Nanobody variants against a Prochlorococcus YCII-related protein

The target was a YCII-related domain-containing protein from Prochlorococcus: MPFFVKTEIIKKEYLINNDLKRKIINEHIDWVKKLKKEGINIKSGFLVDELNRPGDGGLLILEMNNYRNALKIIKNDPMIKNDLVEWKLNEWVDPNKSI

The starting nanobody, numbered sequentially along the chain, was: EVQLLESGGGEVQPGGSLRLSCAASGFTIDDYVMSWYRQAPGKQREWVSTILGPTAIVYAESVKGRFTISRDNAKNTLYLQMSSLRAEDTAVYYCAAKEKSGGNSFGSGIPPKLYWGQGTLVTVKP

The predicted pose of the binder on its target:
Amino acid sequence: MPFFVKTEIIKKEYLINNDLKRKIINEHIDWVKKLKKEGINIKSGFLVDELNRPGDGGLLILEMNNYRNALKIIKNDPMIKNDLVEWKLNEWVDPNKSI
Amino acid sequence: EVQLLESGGGEVQPGGSLRLSCAASGFTIDDYVMSWYRQAPGKQREWVSTILGPTAIVYAESVKGRFTISRDNAKNTLYLQMSSLRAEDTAVYYCAAKEKSGGNSFGSGIPPKLYWGQGTLVTVKP
Repeated sequence: MPFFVKTEIIKKEYLINNDLKRKIINEHIDWVKKLKKEGINIKSGFLVDELNRPGDGGLLILEMNNYRNALKIIKNDPMIKNDLVEWKLNEWVDPNKSI
Repeated sequence: EVQLLESGGGEVQPGGSLRLSCAASGFTIDDYVMSWYRQAPGKQREWVSTILGPTAIVYAESVKGRFTISRDNAKNTLYLQMSSLRAEDTAVYYCAAKEKSGGNSFGSGIPPKLYWGQGTLVTVKP
């Protein structure tokens, strides 16, 4: 089954609003936990640099049968529903697998 | 066509309350970041409040605790409940809409277009 990757970066206008960020990130964490309990193969995390410093970016990996169904799930992400991030969704294709 | 129509403005005594409405057409407000702005005579338009999504709401410090932004997706309408009104709240109030980021917005650098209503006048009598 295909893997899809959502990459994101927190919008500049919200970088300084720590209470808003924390609230929505916590809702995102709970949303991911709920999907895992429903049997969806999903992982989410933030990205750090070579000195382990967190940036404003995040990565979510989702196993789903097609792009349209992956997008339907991702659109319910609290980070997206609340317009906190610039984001995109791509299929991750393993070049070592036959198509 | 995107259209925004404000209503509910009027005259009110200090300490009074008003509810402003913004009826939207040509788009679904749930797909947009919805805001209220205001412009007092001779001043620049200032931000009042934004509803980013179902759980993300922000207010300007000057209105926090007195104003409540909300929306009704079934009526496609944005609201501003104003209470404890002061003379300094006298202004034309504008509804604004901005499209939420889509799945290809990362790194575009292009600011989203803002759509504006015509405004509704709120006068708080001294």

All structures and binding effects described here came from computation, not from measurement.

The first mutant changed G to D at position 53 and P to F at position 54, both in the binder's CDR2. It came out behind in the prediction, and the start remained the running best. G53 had only grazed target K81 and N82, while P54 had rested against K81. The mutant could not be placed reliably on the target. Replacing a glycine and a proline together may have altered the shape of the loop.

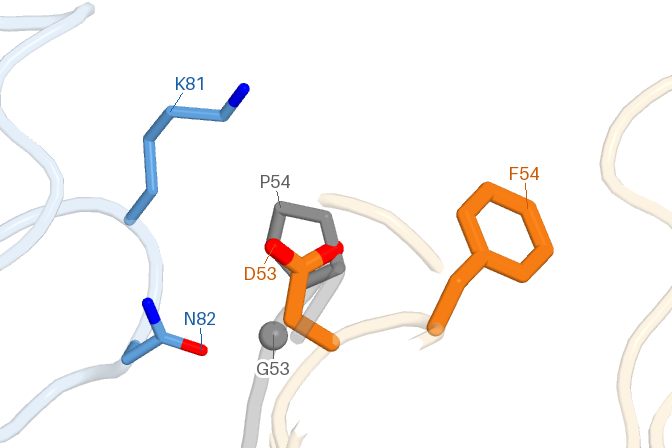
G to D at position 53 and P to F at position 54 near target K81 and N82, with old side chains gray, new ones orange and target residues blue. In every panel, a dashed line is a polar contact in that particular model; only those that persist from model to model count as bonds in the text.

Next came L to I at position 52 in CDR2 and F to L at position 106 in CDR3. The predicted effect was positive, and this became the running best. L52 had lain against target Y14, whereas I52 met target N82 and D83. F106 had covered target T7 to I9 and E86 to K88, but L106 made no lasting contact. Binder G102 gained a backbone hydrogen bond with target W87, and binder T55 traded some hydrogen bonding for packing on target K23 and I24, while binder V33 left target D83. The loops may have settled more favorably, though neither change could be credited alone.

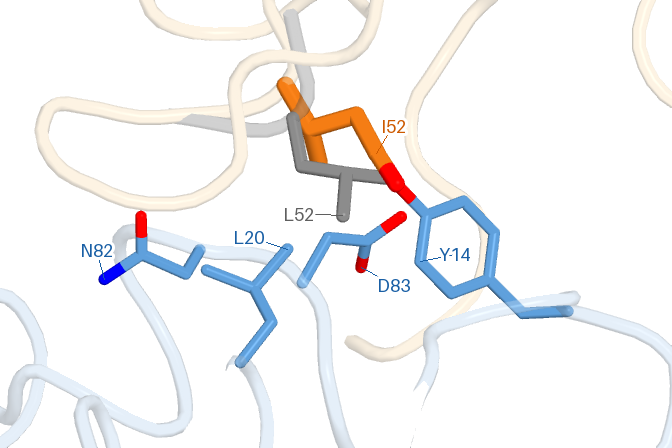
L to I at position 52, with target Y14, L20, N82 and D83.

On that background, T to S at position 55 was paired with S to R at position 101. The pair came out far behind in the prediction. T55 had packed against the target helix at K23, I24 and E27 and hydrogen-bonded to E27, while S101 in CDR3 had bonded to target K11. No dependable pose emerged. Serine kept the hydroxyl at 55 but lacked threonine's methyl group, and arginine would have brought bulk and positive charge near a lysine, so either could have hurt.

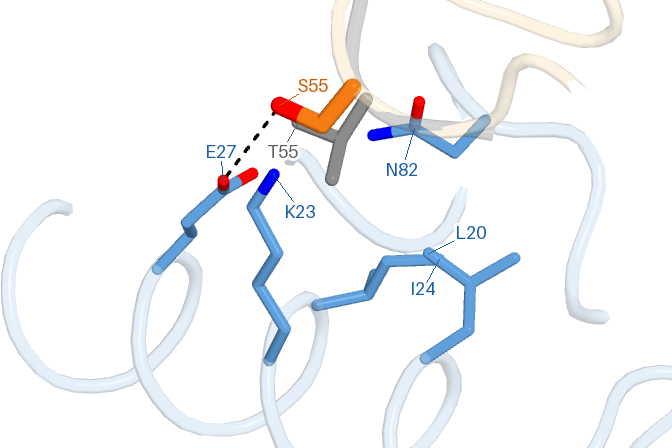
T to S at position 55, with target K23, I24, E27 and N82.

Changing P to E at position 54 and N to G at position 104 had a strongly negative predicted effect. In the running best, P54 touched target K81, and N104 lay against target K88 while hydrogen-bonding to the backbone of target L89. The mutant's placement was uncertain, so there was no evidence that the glutamate paired with the nearby lysine. Both changes could have loosened their loops.

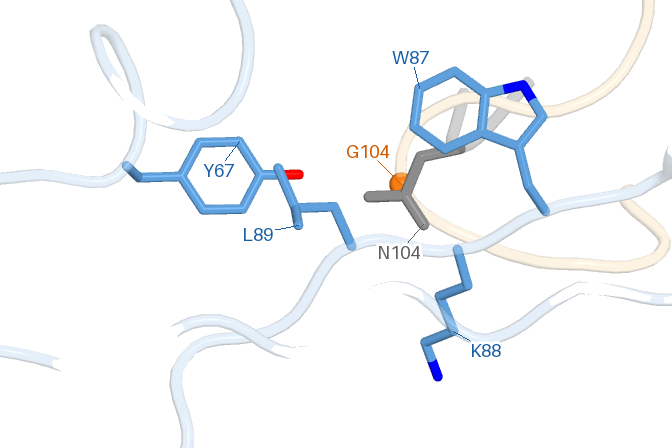
N to G at position 104, with target Y67, W87, K88 and L89.

A mutant with G to H at position 53 and T to R at position 55 fell far behind in the prediction. T55 had fitted against the target helix, with a hydrogen bond to target E27 and another from its backbone to target N82. Arginine might seem a natural partner for E27, but no convincing complex resulted. It was perhaps too long for that spot, although the histidine beside target K81 and N82 could also have contributed.

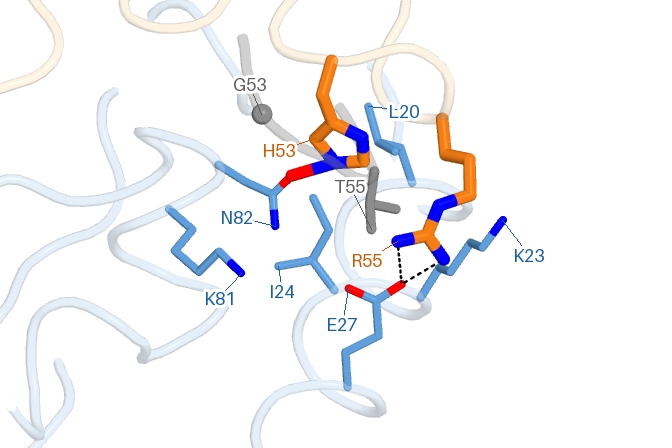
G to H at position 53 and T to R at position 55, with target K23, E27, K81 and N82.

In CDR3, G to F at position 102 was combined with G to F at position 103. The predicted effect was large and negative. G102 had bonded backbone to backbone with target W87, which G103 had just brushed. With no trustworthy pose for the mutant, one could only infer that this close approach to the target strand left too little room for adjacent aromatic rings.

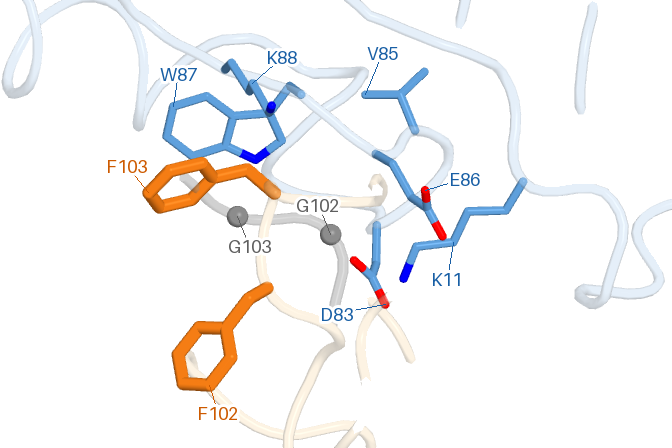
G to F at positions 102 and 103, laid onto the earlier design's pose near target D83, E86, W87 and K88.

The following mutant carried T to R at position 55 and G to A at position 102, and it too came out far behind in the prediction. It altered both the threonine on the target helix and the glycine bonded to target W87, and its binding mode was unresolved. Arginine was again a suspect, but even alanine can disfavor backbone angles open to glycine.

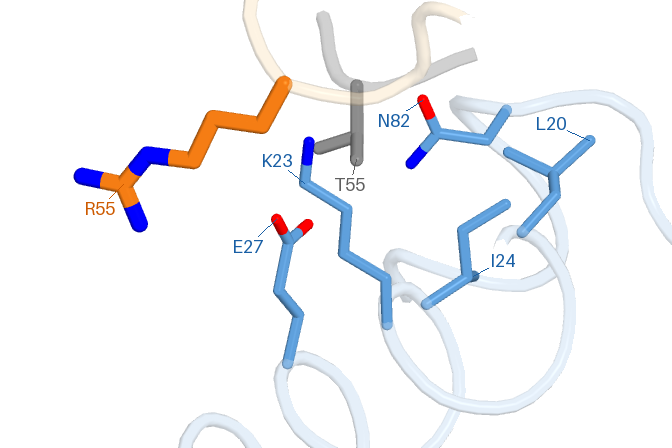
T to R at position 55, with target K23, I24, E27 and N82.

With G to L at position 53 and G to D at position 103, the prediction was about level, and the running best stayed. L53 skimmed target K81 and N82 much as glycine had. D103 went beyond the glycine's light touch, packing on target W87 and hydrogen-bonding to target Y67. Binder S101 gained backbone bonds to target D83 and W87, but binder G102 lost its bond to W87, and CDR2 gave up some packing. Gains and losses may have cancelled, and neither replaced glycine appeared indispensable.

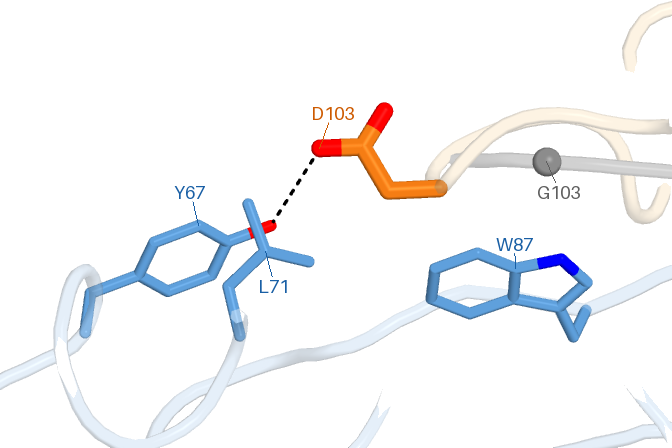
G to D at position 103, with target Y67, L71 and W87.

Changing G to F at position 103 and N to I at position 104 was roughly neutral in the prediction, and neither change was kept. F103 settled on target W87. I104 exchanged the asparagine's contacts with target K88 and L89 for packing on E86 and W87 and a backbone bond to W87. Since a ring could be accommodated at 103, position 102 looked the likelier source of trouble in the earlier double phenylalanine mutant.

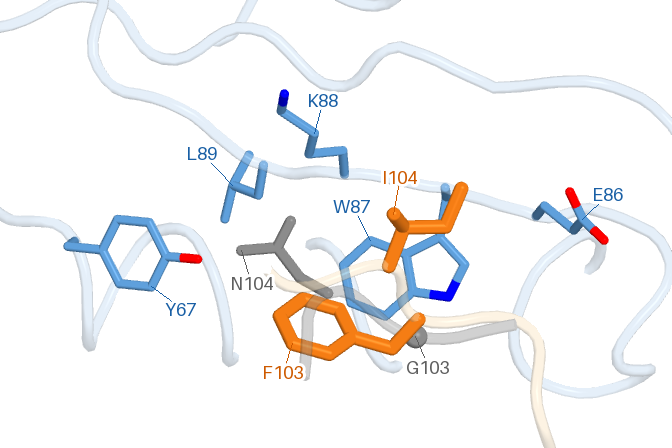
G to F at position 103 and N to I at position 104, with target E86, W87, K88 and L89.

P to Y at position 54 together with N to W at position 104 put the binder far behind in the prediction. Large aromatics replaced the compact residues that had met target K81, K88 and L89, and no clear docking arrangement remained. Crowding was a plausible cause, as was losing proline's restraint on CDR2.

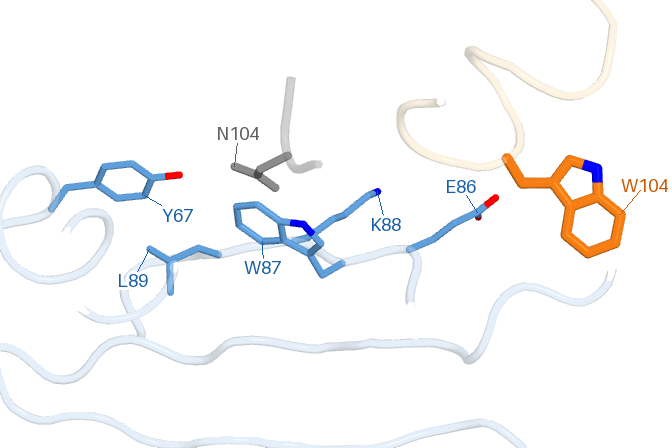
N to W at position 104, laid onto the earlier design's pose beside target W87, K88 and L89.

Another mutant changed G to T at position 53 and K to Y at position 100. Its predicted effect was strongly negative. K100 in CDR3 had hydrogen-bonded to the backbone of target K81 and lain against target D83, where a flexible, positive side chain would be at home. Tyrosine may have suited that site poorly, but the pose was uncertain and the threonine could not be excluded as a cause.

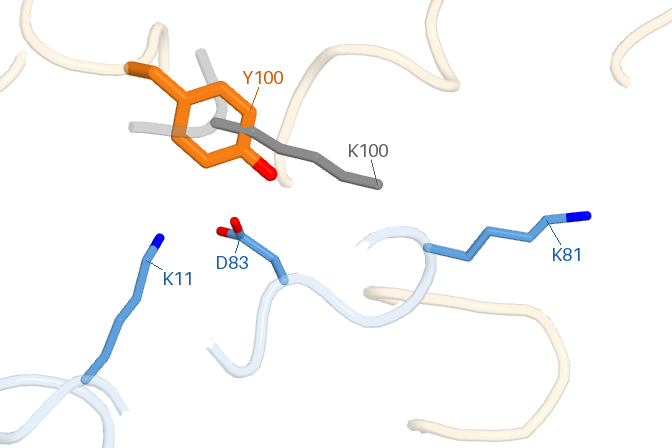
K to Y at position 100, laid onto the earlier design's pose with target K11, K81 and D83.

T to R at position 55 was then combined with S to Q at position 101, and the mutant came out far behind in the prediction. It lacked the hydroxyls that had served target E27 and K11, and could not be positioned with confidence. Every mutant containing R55 had fared badly, which suggested a poor fit, although that change was never tested alone.

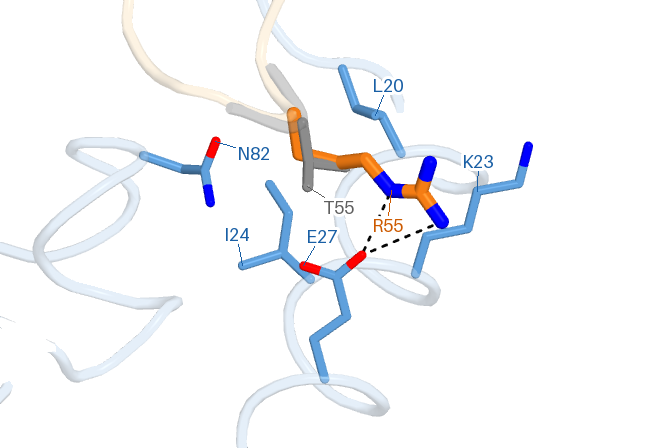
T to R at position 55, beside target L20, K23, I24 and E27.

For A to G at position 56 and V to T at position 58, both in CDR2, the predicted effect was again large and negative. A56 had packed on target N82 and bonded to it through the backbone, while V58 had scarcely reached target L20. No reliable complex was available to explain so large a loss from such modest changes, though extra flexibility at 56 was a possibility.

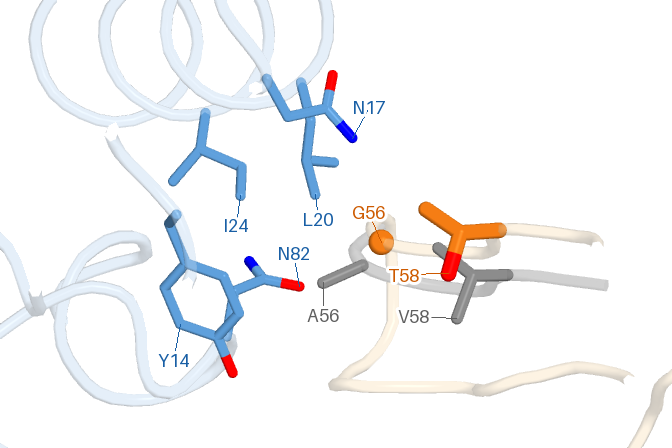
A to G at position 56 and V to T at position 58, with target L20, I24 and N82.

The next mutant changed I back to L at position 52 and P to R at position 112 in CDR3. It came out ahead in the prediction and became the running best. Residue 52 moved from target N82 and D83 to the hydrophobic target I16. Binder V33 returned to target D83, binder T55 recovered hydrogen bonds to target K23 and N82 at the cost of some packing, and binder G102 lost its bond to target W87. Neither residue at 112 made a persistent target contact. Because opposite changes at 52 had each accompanied an improvement, their partners may have mattered, but the contacts did not explain any contribution from R112.

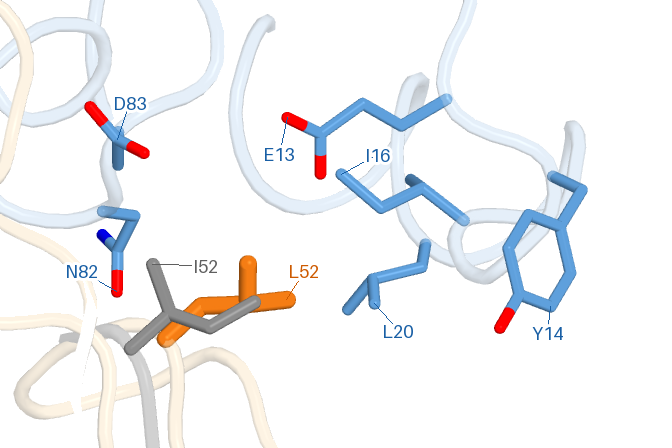
I to L at position 52, with target Y14, I16, N82 and D83.

From there, L to F at position 52 and S to N at position 105 had a positive predicted effect, and both were carried forward. Where leucine had touched only target I16, F52 spread across target E13, L15 and I16. S105 had hydrogen-bonded to target E86 and W87, whereas N105 held no regular contact. Binder N104 gained packing on target K88, and binder T55 again exchanged some hydrogen bonding for packing on the helix. Broader coverage of a largely hydrophobic loop by the ring was an attractive explanation, though the change at 105 was not separated from it.

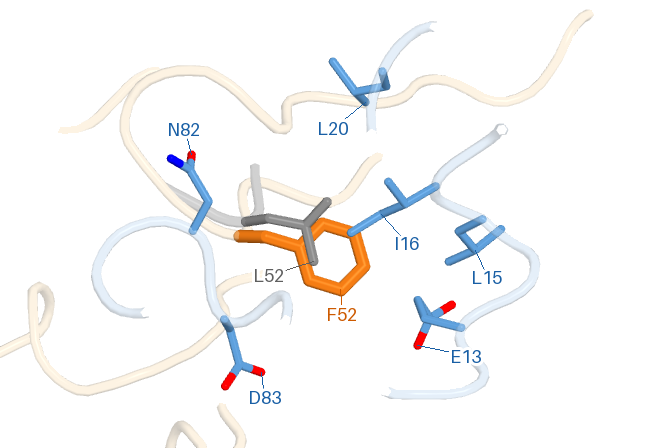
L to F at position 52, with target E13, L15 and I16.

G to L at position 53 with S to H at position 101 landed far behind the new running best in the prediction. S101 had been closely enclosed, packing and hydrogen-bonding with target K11 and E86 while its backbone bonded to target D83 and W87. The mutant had no well-defined pose. As L53 had been tolerated earlier, histidine crowding this polar site seemed the more likely cause.

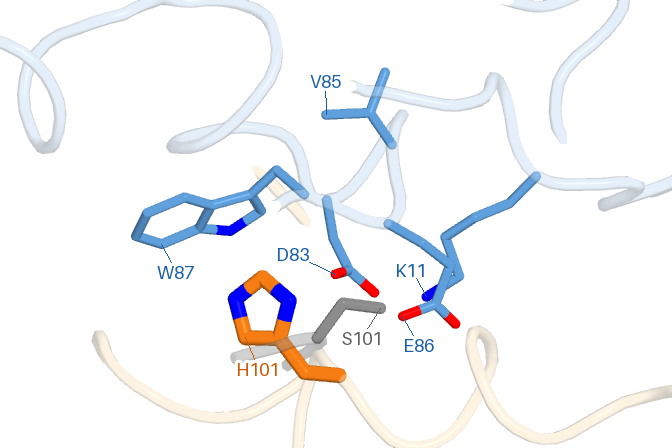
S to H at position 101, laid onto the earlier design's pose among target K11, D83, E86 and W87.

Changing P to I at position 54 and N to I at position 104 gave a strongly negative predicted effect. I54 lost the proline's packing on target K81 and only grazed target N82. I104 kept no stable contact, giving up the packing on target K88 and L89 and the hydrogen bond to the L89 backbone. I104 had been tolerated in another background, whereas every mutant replacing P54 had fallen behind, which pointed toward the proline without proving it.

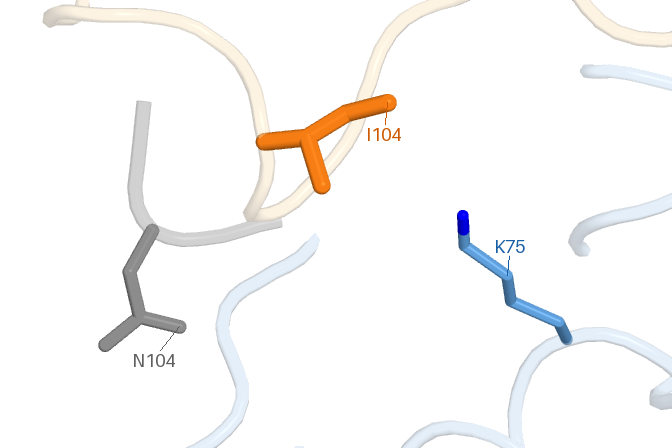
N to I at position 104, with the old binder laid onto the new pose and target K75 shown.

The best design overall differed from the start by L to F at position 52, S to N at position 105, F to L at position 106 and P to R at position 112. It came out far ahead of the start in the prediction, with a confidently modelled interface. Its sequence was: EVQLLESGGGEVQPGGSLRLSCAASGFTIDDYVMSWYRQAPGKQREWVSTIFGPTAIVYAESVKGRFTISRDNAKNTLYLQMSSLRAEDTAVYYCAAKEKSGGNNLGSGIPRKLYWGQGTLVTVKP

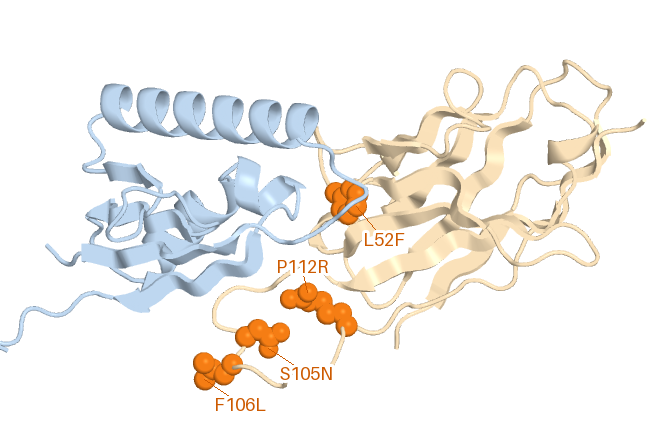
The whole final complex, with the target pale blue, the binder pale orange and side chains that differ from the start as orange spheres.

Taken together, the predictions favored a binder that covered the target's E13, L15 and I16 with an aromatic residue at 52, supported by binder W47 and V58 on L15. In the rest of CDR2 they favored compact side chains: proline at 54 against target K81, threonine at 55 against target K23, I24 and E27, and alanine at 56 against target N82. In CDR3 they favored lysine at 100, which joined binder V33 on target D83, a small hydroxyl at 101 between target K11 and E86, glycine at 102, and asparagine at 104 reaching the backbone of target L89.

Binder positions 53 and 103 accepted some larger residues, and 105, 106 and 112 needed no lasting target contact. With the caution that every change was made as part of a pair, the predictions argued against replacing binder P54, trimming T55 or A56, or adding bulk at 55, 101 or 102.